Mutating a nanobody against an HTH HARE-type domain

A leucine on a helix, flanked by a threonine, a glutamate and two lysines, gives a greasy spot to an otherwise largely polar site. The target is an HTH HARE-type domain-containing protein from a Leptospiraceae bacterium, possibly just one domain of it, and the binder is a 125-residue nanobody.

Target: MKVEHKKTLRQRYIKTAILEILKKETNPLAPKEVYEKIISEGLYNFKAKNPISLISTELRSYCKGVNTSTSKEPKLFEMVDGKYRVLS

Starting nanobody: DVQLVESGGGSVQAGGSLRLSCAASGKTDYIEVMGWFRQAPGKEREGVAAGWRLLGRTYYADSVKGRFTVSLDNAENTVYLQMNSLKPEDTALYYCAAVEDIPSDPVDPKYYDYWGQGTQVTVSS

Modelled complex:
Amino acid sequence: MKVEHKKTLRQRYIKTAILEILKKETNPLAPKEVYEKIISEGLYNFKAKNPISLISTELRSYCKGVNTSTSKEPKLFEMVDGKYRVLS
Amino acid sequence: DVQLVESGGGSVQAGGSLRLSCAASGKTDYIEVMGWFRQAPGKEREGVAAGWRLLGRTYYADSVKGRFTVSLDNAENTVYLQMNSLKPEDTALYYCAAVEDIPSDPVDPKYYDYWGQGTQVTVSS
């Protein structure tokens, strides 16, 4: 039987689900790509009509150097050519 | 339903070292940040150091930078505080704390959900 037993925990927060995805990635991801990986790994149960919009808002809120009215600390992400990765 | 148990406190002379440990048990899967706080008699509890599980980042109060090192052992659900070059002003009851989110201020005790009972550190001159 070829089953990869990932220790995947459903996250309580969108930001930690995004972090779980992005910390494994060598390349920045777009919000839709983050969404697809979160769903694939079962990391978060989205109940909203537009979960990609929620992910995008969360990414922007915690992104270094992005000016938004919903800005939050600590910064967790950085943007590279419209895509996101974990802030180094 | 998370319990934190500190150990490693004691008495040392100024310039000495101590290593504190804090083991977490119970439903620990969602703990993201573990940290150390301290409270001297008559003073408010203050943040000392914190370690973040996902990011591997650490935070230190200015008064301990360069002397204290926090580390996490995720396999054992344990956080450590290596305290070097101890000073009498480091004398306090040291608390382990944990939270299931990433706090906006890692030194603010209001963000932490779980607390140990504390271990005494006494530094004599």

Every structure and outcome here is a computer prediction, not a measurement. Numbering runs sequentially along each chain, without an antibody scheme. All mutations are in the nanobody, and each step is compared with the working design, the best so far.

At the outset, CDR1 lies against target Leu9, Arg10 and Arg12. CDR2 covers the helix around Leu19 and reaches Pro74, Lys75 and Leu87, while CDR3 forms salt bridges with Arg12 and Lys15.

Our calculations indicate that Tyr30Phe + Trp52Ile + Leu54Ile favors complex formation. In CDR1, Phe30 still rests on target Arg12 but loses the tyrosine's hydrogen bond to the Arg10 backbone. In CDR2, residue 52 lets go of target Pro74, while Ile54 adds Thr16 to the leucine's contacts with Leu19, Glu20 and Lys23. Its branched side chain may fit the helix better, though no mutation can be credited alone. All three carry forward.

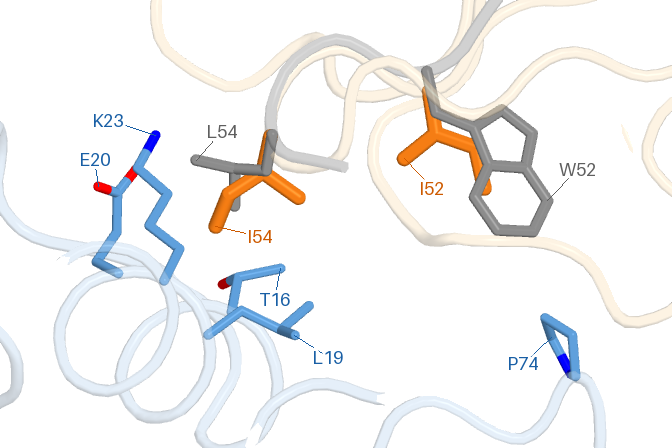
Leu54Ile and Trp52Ile near target Thr16, Leu19, Glu20, Lys23 and Pro74, with old side chains gray, new ones orange and target residues blue. Only one of the repeated predictions is pictured each time, with dashes for its possible hydrogen bonds; a bond that most other predictions lack is treated as absent in the text.

With Leu55Val, the predicted interface is likely better than the working design's. The shorter CDR2 side chain still touches target Leu19. Nanobody Arg57 trades a hydrogen bond to the Lys75 backbone for packing against Leu87, Tyr59 gains target Pro74, and Ser104 eases off Glu73. Less bulk perhaps lets the loop settle, and the valine stays.

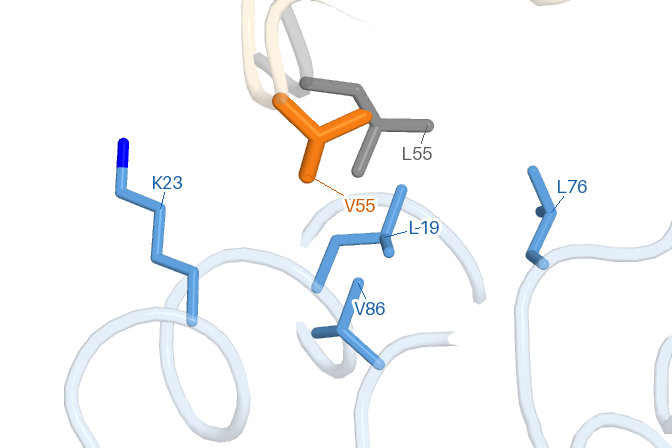
Leu55Val beside target Leu19, Lys23, Leu76 and Val86.

Under Ile54Asn + Tyr59Gln + Ser104Arg, the interaction is predicted to be strongly disfavored. Ile54 had covered the target helix, with a backbone hydrogen bond to Lys23, Tyr59 had lain on Pro74, and CDR3's Ser104 had grazed Glu73 and Pro74. The variant cannot be placed reliably, so losing two hydrophobic contacts is only a plausible cause.

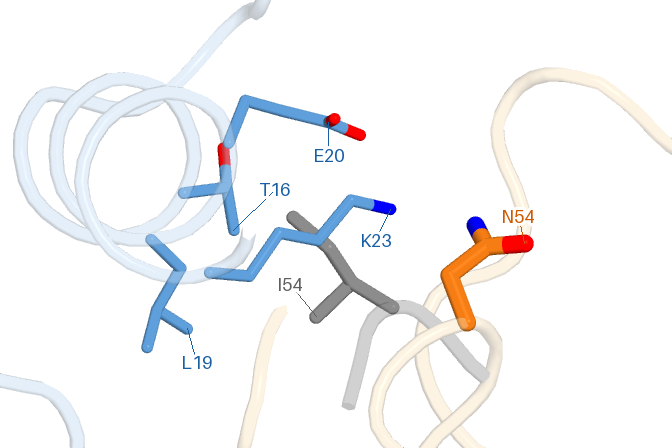
Ile54Asn laid onto the earlier pose, with target Thr16, Leu19, Glu20 and Lys23.

Following Tyr59Gln + Pro106Val, predicted binding is reduced. Tyr59 and, faintly, CDR3's Pro106 had touched target Pro74, and neither replacement holds a contact. Nanobody Arg57 returns to its Lys75 hydrogen bond, and Ile102 loses target Leu76. Aromatic rings stack well on proline, which glutamine probably cannot imitate.

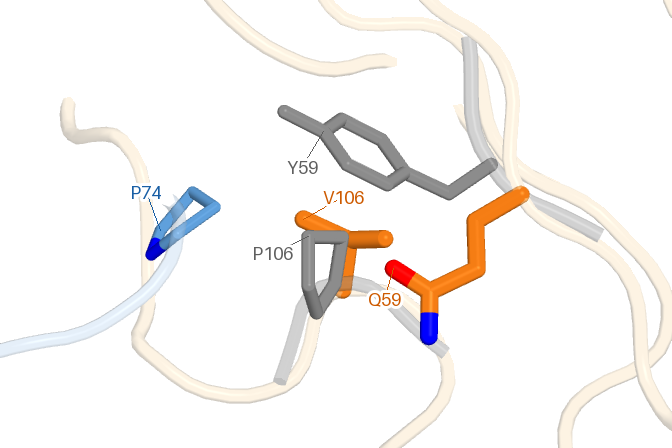
Tyr59Gln and Pro106Val around target Pro74.

Consider Asp29Glu + Asp101Phe + Pro106Ala, which tends to worsen modelled binding. Residue 29 in CDR1 leaves target Leu9, and residue 106 leaves Pro74. In CDR3, Phe101 keeps target Tyr13 but cannot form the aspartate's salt bridge with Lys15. The pose shifts, bringing nanobody Glu32 onto Thr16 but breaking Glu100's salt bridge with Arg12, so the cost is hard to assign.

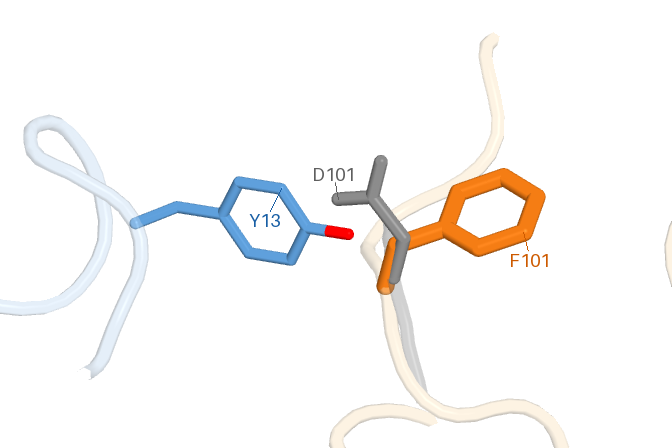
Asp101Phe at target Tyr13, with the old binder laid onto the new pose.

The calculations suggest that Ile54Met + Ser104Lys disfavors the complex. Met54 touches the same four target helix residues but lacks the backbone hydrogen bond to Lys23, and neighboring Val55 loses Leu19. Lys104, like the serine, only brushes target Glu73 and Pro74. Flexible methionine may seat CDR2 less firmly.

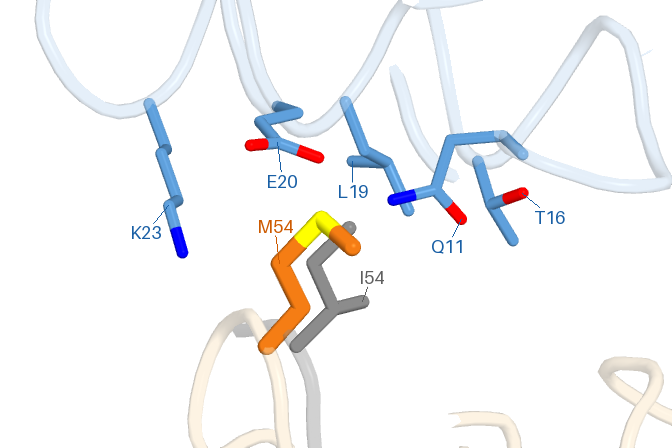
Ile54Met against target Gln11, Thr16, Leu19, Glu20 and Lys23.

For Ile54Ser + Ser104Arg, the modelled interface is likely far worse than the working design's. Ser54 scarcely reaches the target helix that isoleucine covered, and Arg104 gains no hold on Glu73. Nanobody Glu32 also ends up near the like charge of target Glu20. Lost packing at 54 is a reasonable suspect, although the arginine may contribute.

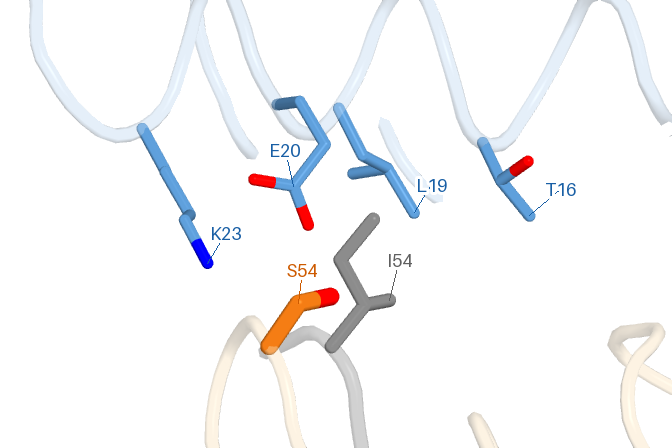
Ile54Ser facing target Thr16, Leu19, Glu20 and Lys23.

With Ser104Asp alone, the interaction is expected to be strongly disfavored. Either residue merely skims target Glu73 and Pro74, and nanobody Arg57 regains its Lys75 hydrogen bond, so the contacts do not explain the drop. A carboxylate near Glu73 could be repelled.

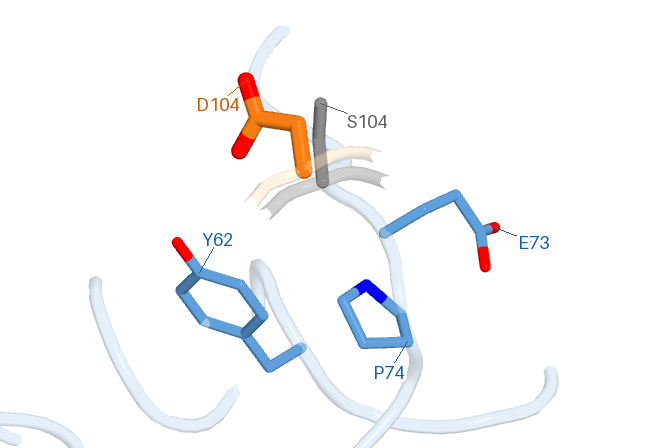
Ser104Asp near target Tyr62, Glu73 and Pro74.

After Ile102Tyr, computed binding falls sharply. This CDR3 isoleucine had nestled against target Lys15, Pro74 and Leu76, and the variant yields no trustworthy pose. The space between helix and loop is probably too tight for a tyrosine ring.

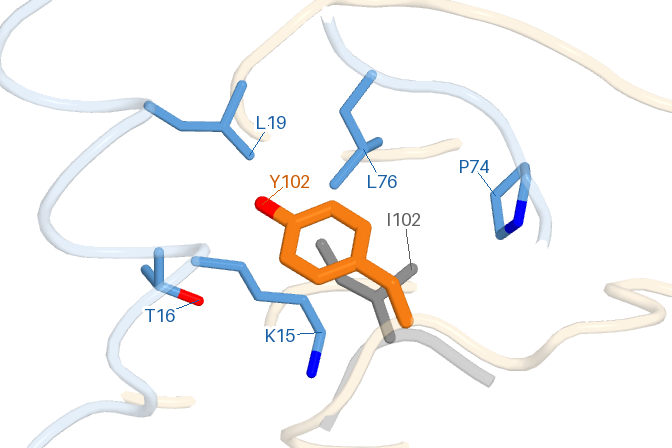
Ile102Tyr among target Lys15, Thr16, Leu19, Pro74 and Leu76.

Take Phe30Asp, which leaves predicted binding about the same. The ring had lain against target Arg12, whereas aspartate hardly reaches it and forms no salt bridge. That packing seems dispensable, but with no gain the working design keeps Phe30.

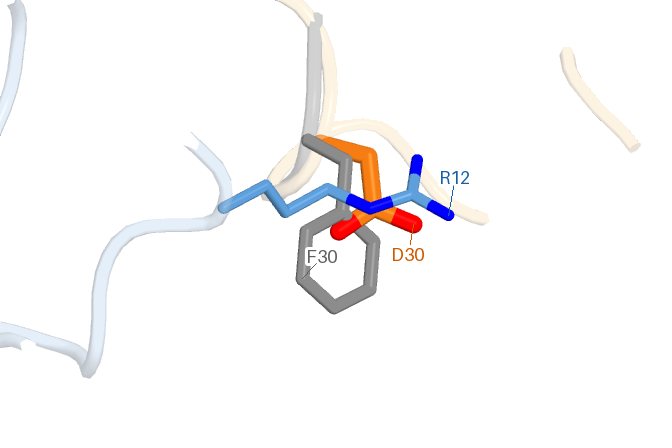
Phe30Asp beside target Arg12.

Our calculations indicate that Asp101His favors the complex. Histidine stays on target Tyr13 and gives up the Lys15 salt bridge, which is apparently expendable. Nanobody Glu32 now packs and hydrogen-bonds with target Thr16, while Ile102 loses Leu76. A small polar ring may suit Tyr13; the earlier phenylalanine came with other mutations and is no clean comparison. His101 is retained.

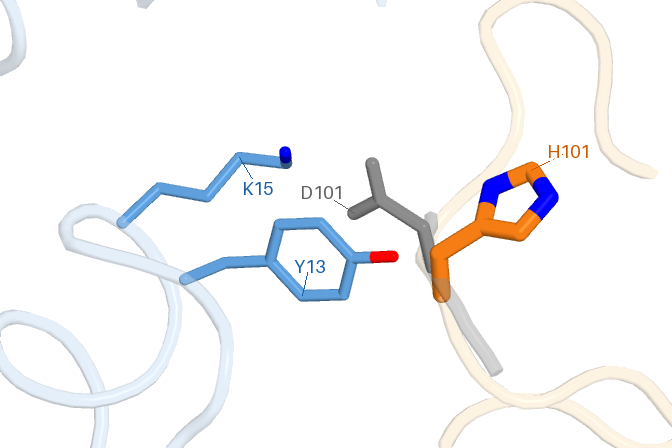
Asp101His with target Tyr13 and Lys15.

The predicted interface of Glu32Asp + Ile52Asn + Pro103Leu is likely much worse than the working design's. Beforehand, CDR1's Glu32 held target Thr16, Ile52 grazed Leu76, and CDR3's Pro103 grazed Glu73 and Pro74. No dependable pose emerges to separate the causes, though removing a proline could loosen CDR3.

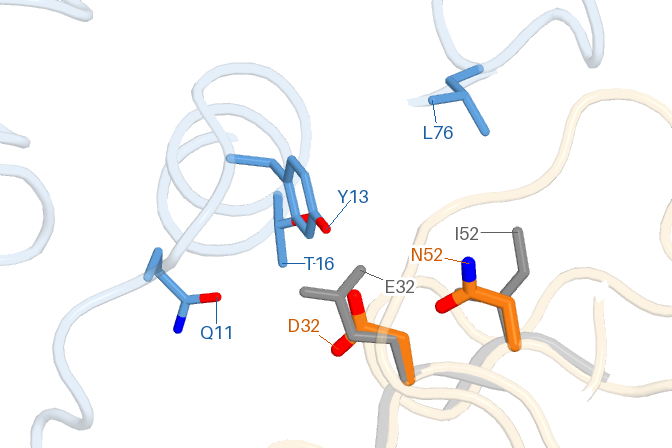
Glu32Asp and Ile52Asn laid onto the earlier pose, with target Gln11, Tyr13, Thr16 and Leu76.

Under Asp29Leu, the modelled interaction is disfavored. The aspartate has no stable contact at this stage, and leucine only brushes target Leu9. The contacts offer little explanation; perhaps the hydrophobic side chain stays too exposed.

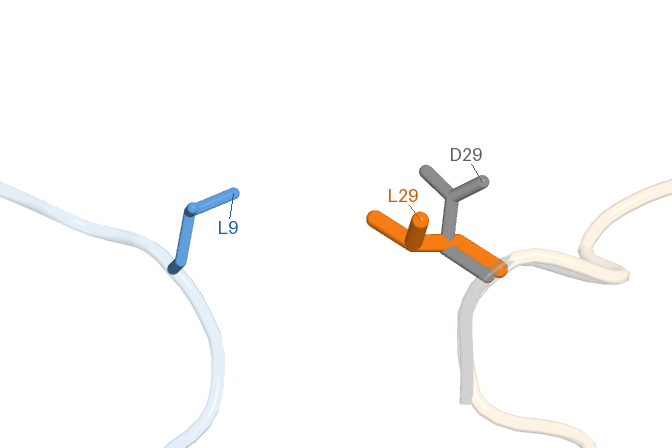
Asp29Leu near target Leu9.

Following Phe30Arg + Glu32Asp, predicted binding is enhanced. Arg30 lies against target Arg12 as phenylalanine did, despite their like charges. Asp32 surrenders the hydrogen bond to target Thr16 and only skims it and Tyr13, while nanobody Ile102 gains Thr16. The shorter acid may make room, but its share is not isolated. Both mutations carry forward.

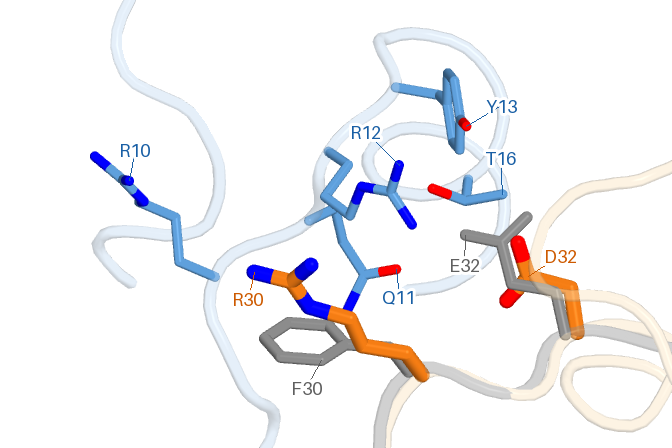
Glu32Asp and Phe30Arg with target Arg10, Gln11, Arg12, Tyr13 and Thr16.

Consider Asp32Glu + Ser104Thr, which tends to weaken computed binding. Glu32 presses more fully on target Tyr13 and Thr16, nanobody Val55 gains Lys23, and Thr104 remains as peripheral as serine. The added contacts do not account for the loss, which could come from either position.

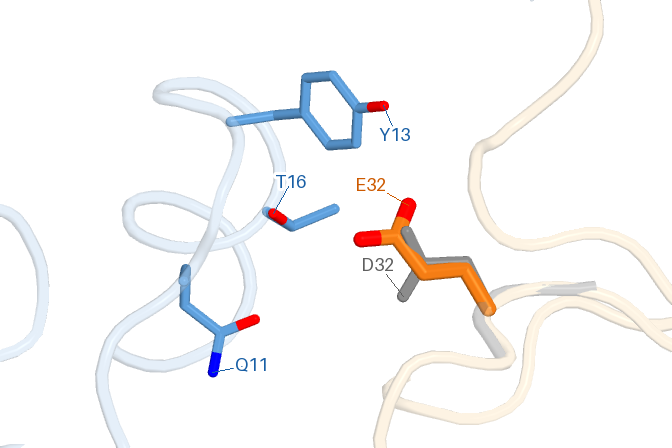
Asp32Glu beside target Gln11, Tyr13 and Thr16.

The calculations suggest that Ile54Asp + Tyr59Phe strongly disfavors the complex. Asp54 forms a salt bridge with target Lys23 but abandons Thr16 and Leu19 and sits near the negative Glu20. Nanobody Val55 loses Leu19 too, and Arg57 swaps backbone hydrogen bonds with target Leu87 and Ser88 for one with Lys75. Phe59 preserves the Pro74 contact, making the aspartate the likelier cause.

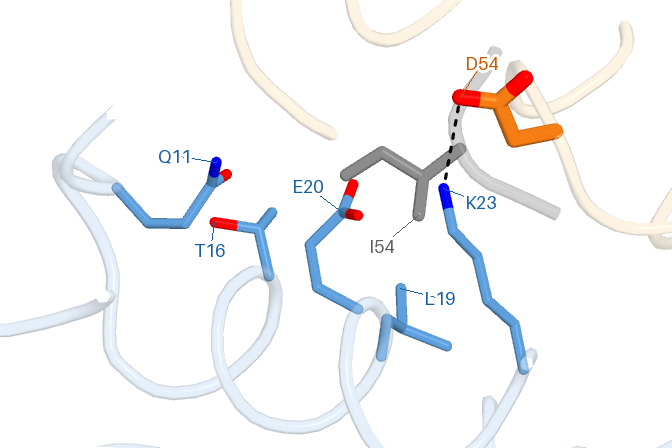
Ile54Asp against target Gln11, Thr16, Leu19, Glu20 and Lys23.

The best design overall carries Tyr30Arg + Glu32Asp + Trp52Ile + Leu54Ile + Leu55Val + Asp101His. It is predicted to bind far better than the starting nanobody, with a confidently modelled interface.

Final nanobody: DVQLVESGGGSVQAGGSLRLSCAASGKTDRIDVMGWFRQAPGKEREGVAAGIRIVGRTYYADSVKGRFTVSLDNAENTVYLQMNSLKPEDTALYYCAAVEHIPSDPVDPKYYDYWGQGTQVTVSS

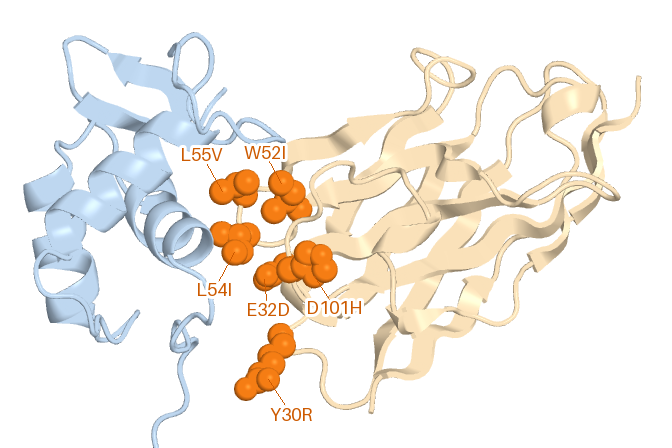
The final complex, with the target pale blue, the nanobody pale orange and side chains that differ from the start as orange spheres.

On this target, the predictions favor compact, branched hydrophobic residues along the helix: nanobody Ile54 across Thr16, Leu19, Glu20 and Lys23, Val55 against Leu19 and Val86, and Ile102 between Thr16 and Pro74. Around them, they favor an aromatic ring at 59 on target Pro74 and histidine at 101 on Tyr13. Nanobody Arg57, bonded to the Leu87 and Ser88 backbone, and Glu100, paired with target Arg12, supply polar contacts, though neither was mutated. Position 30 is permissive, and the best design has aspartate at 29 and 32.

The predictions argue against polar or charged side chains at 54, although these were always tried with other mutations, and against tyrosine at 102 or leucine at 29. Serine is best left at 104, where aspartate alone is very costly and every variant with a replacement fares worse.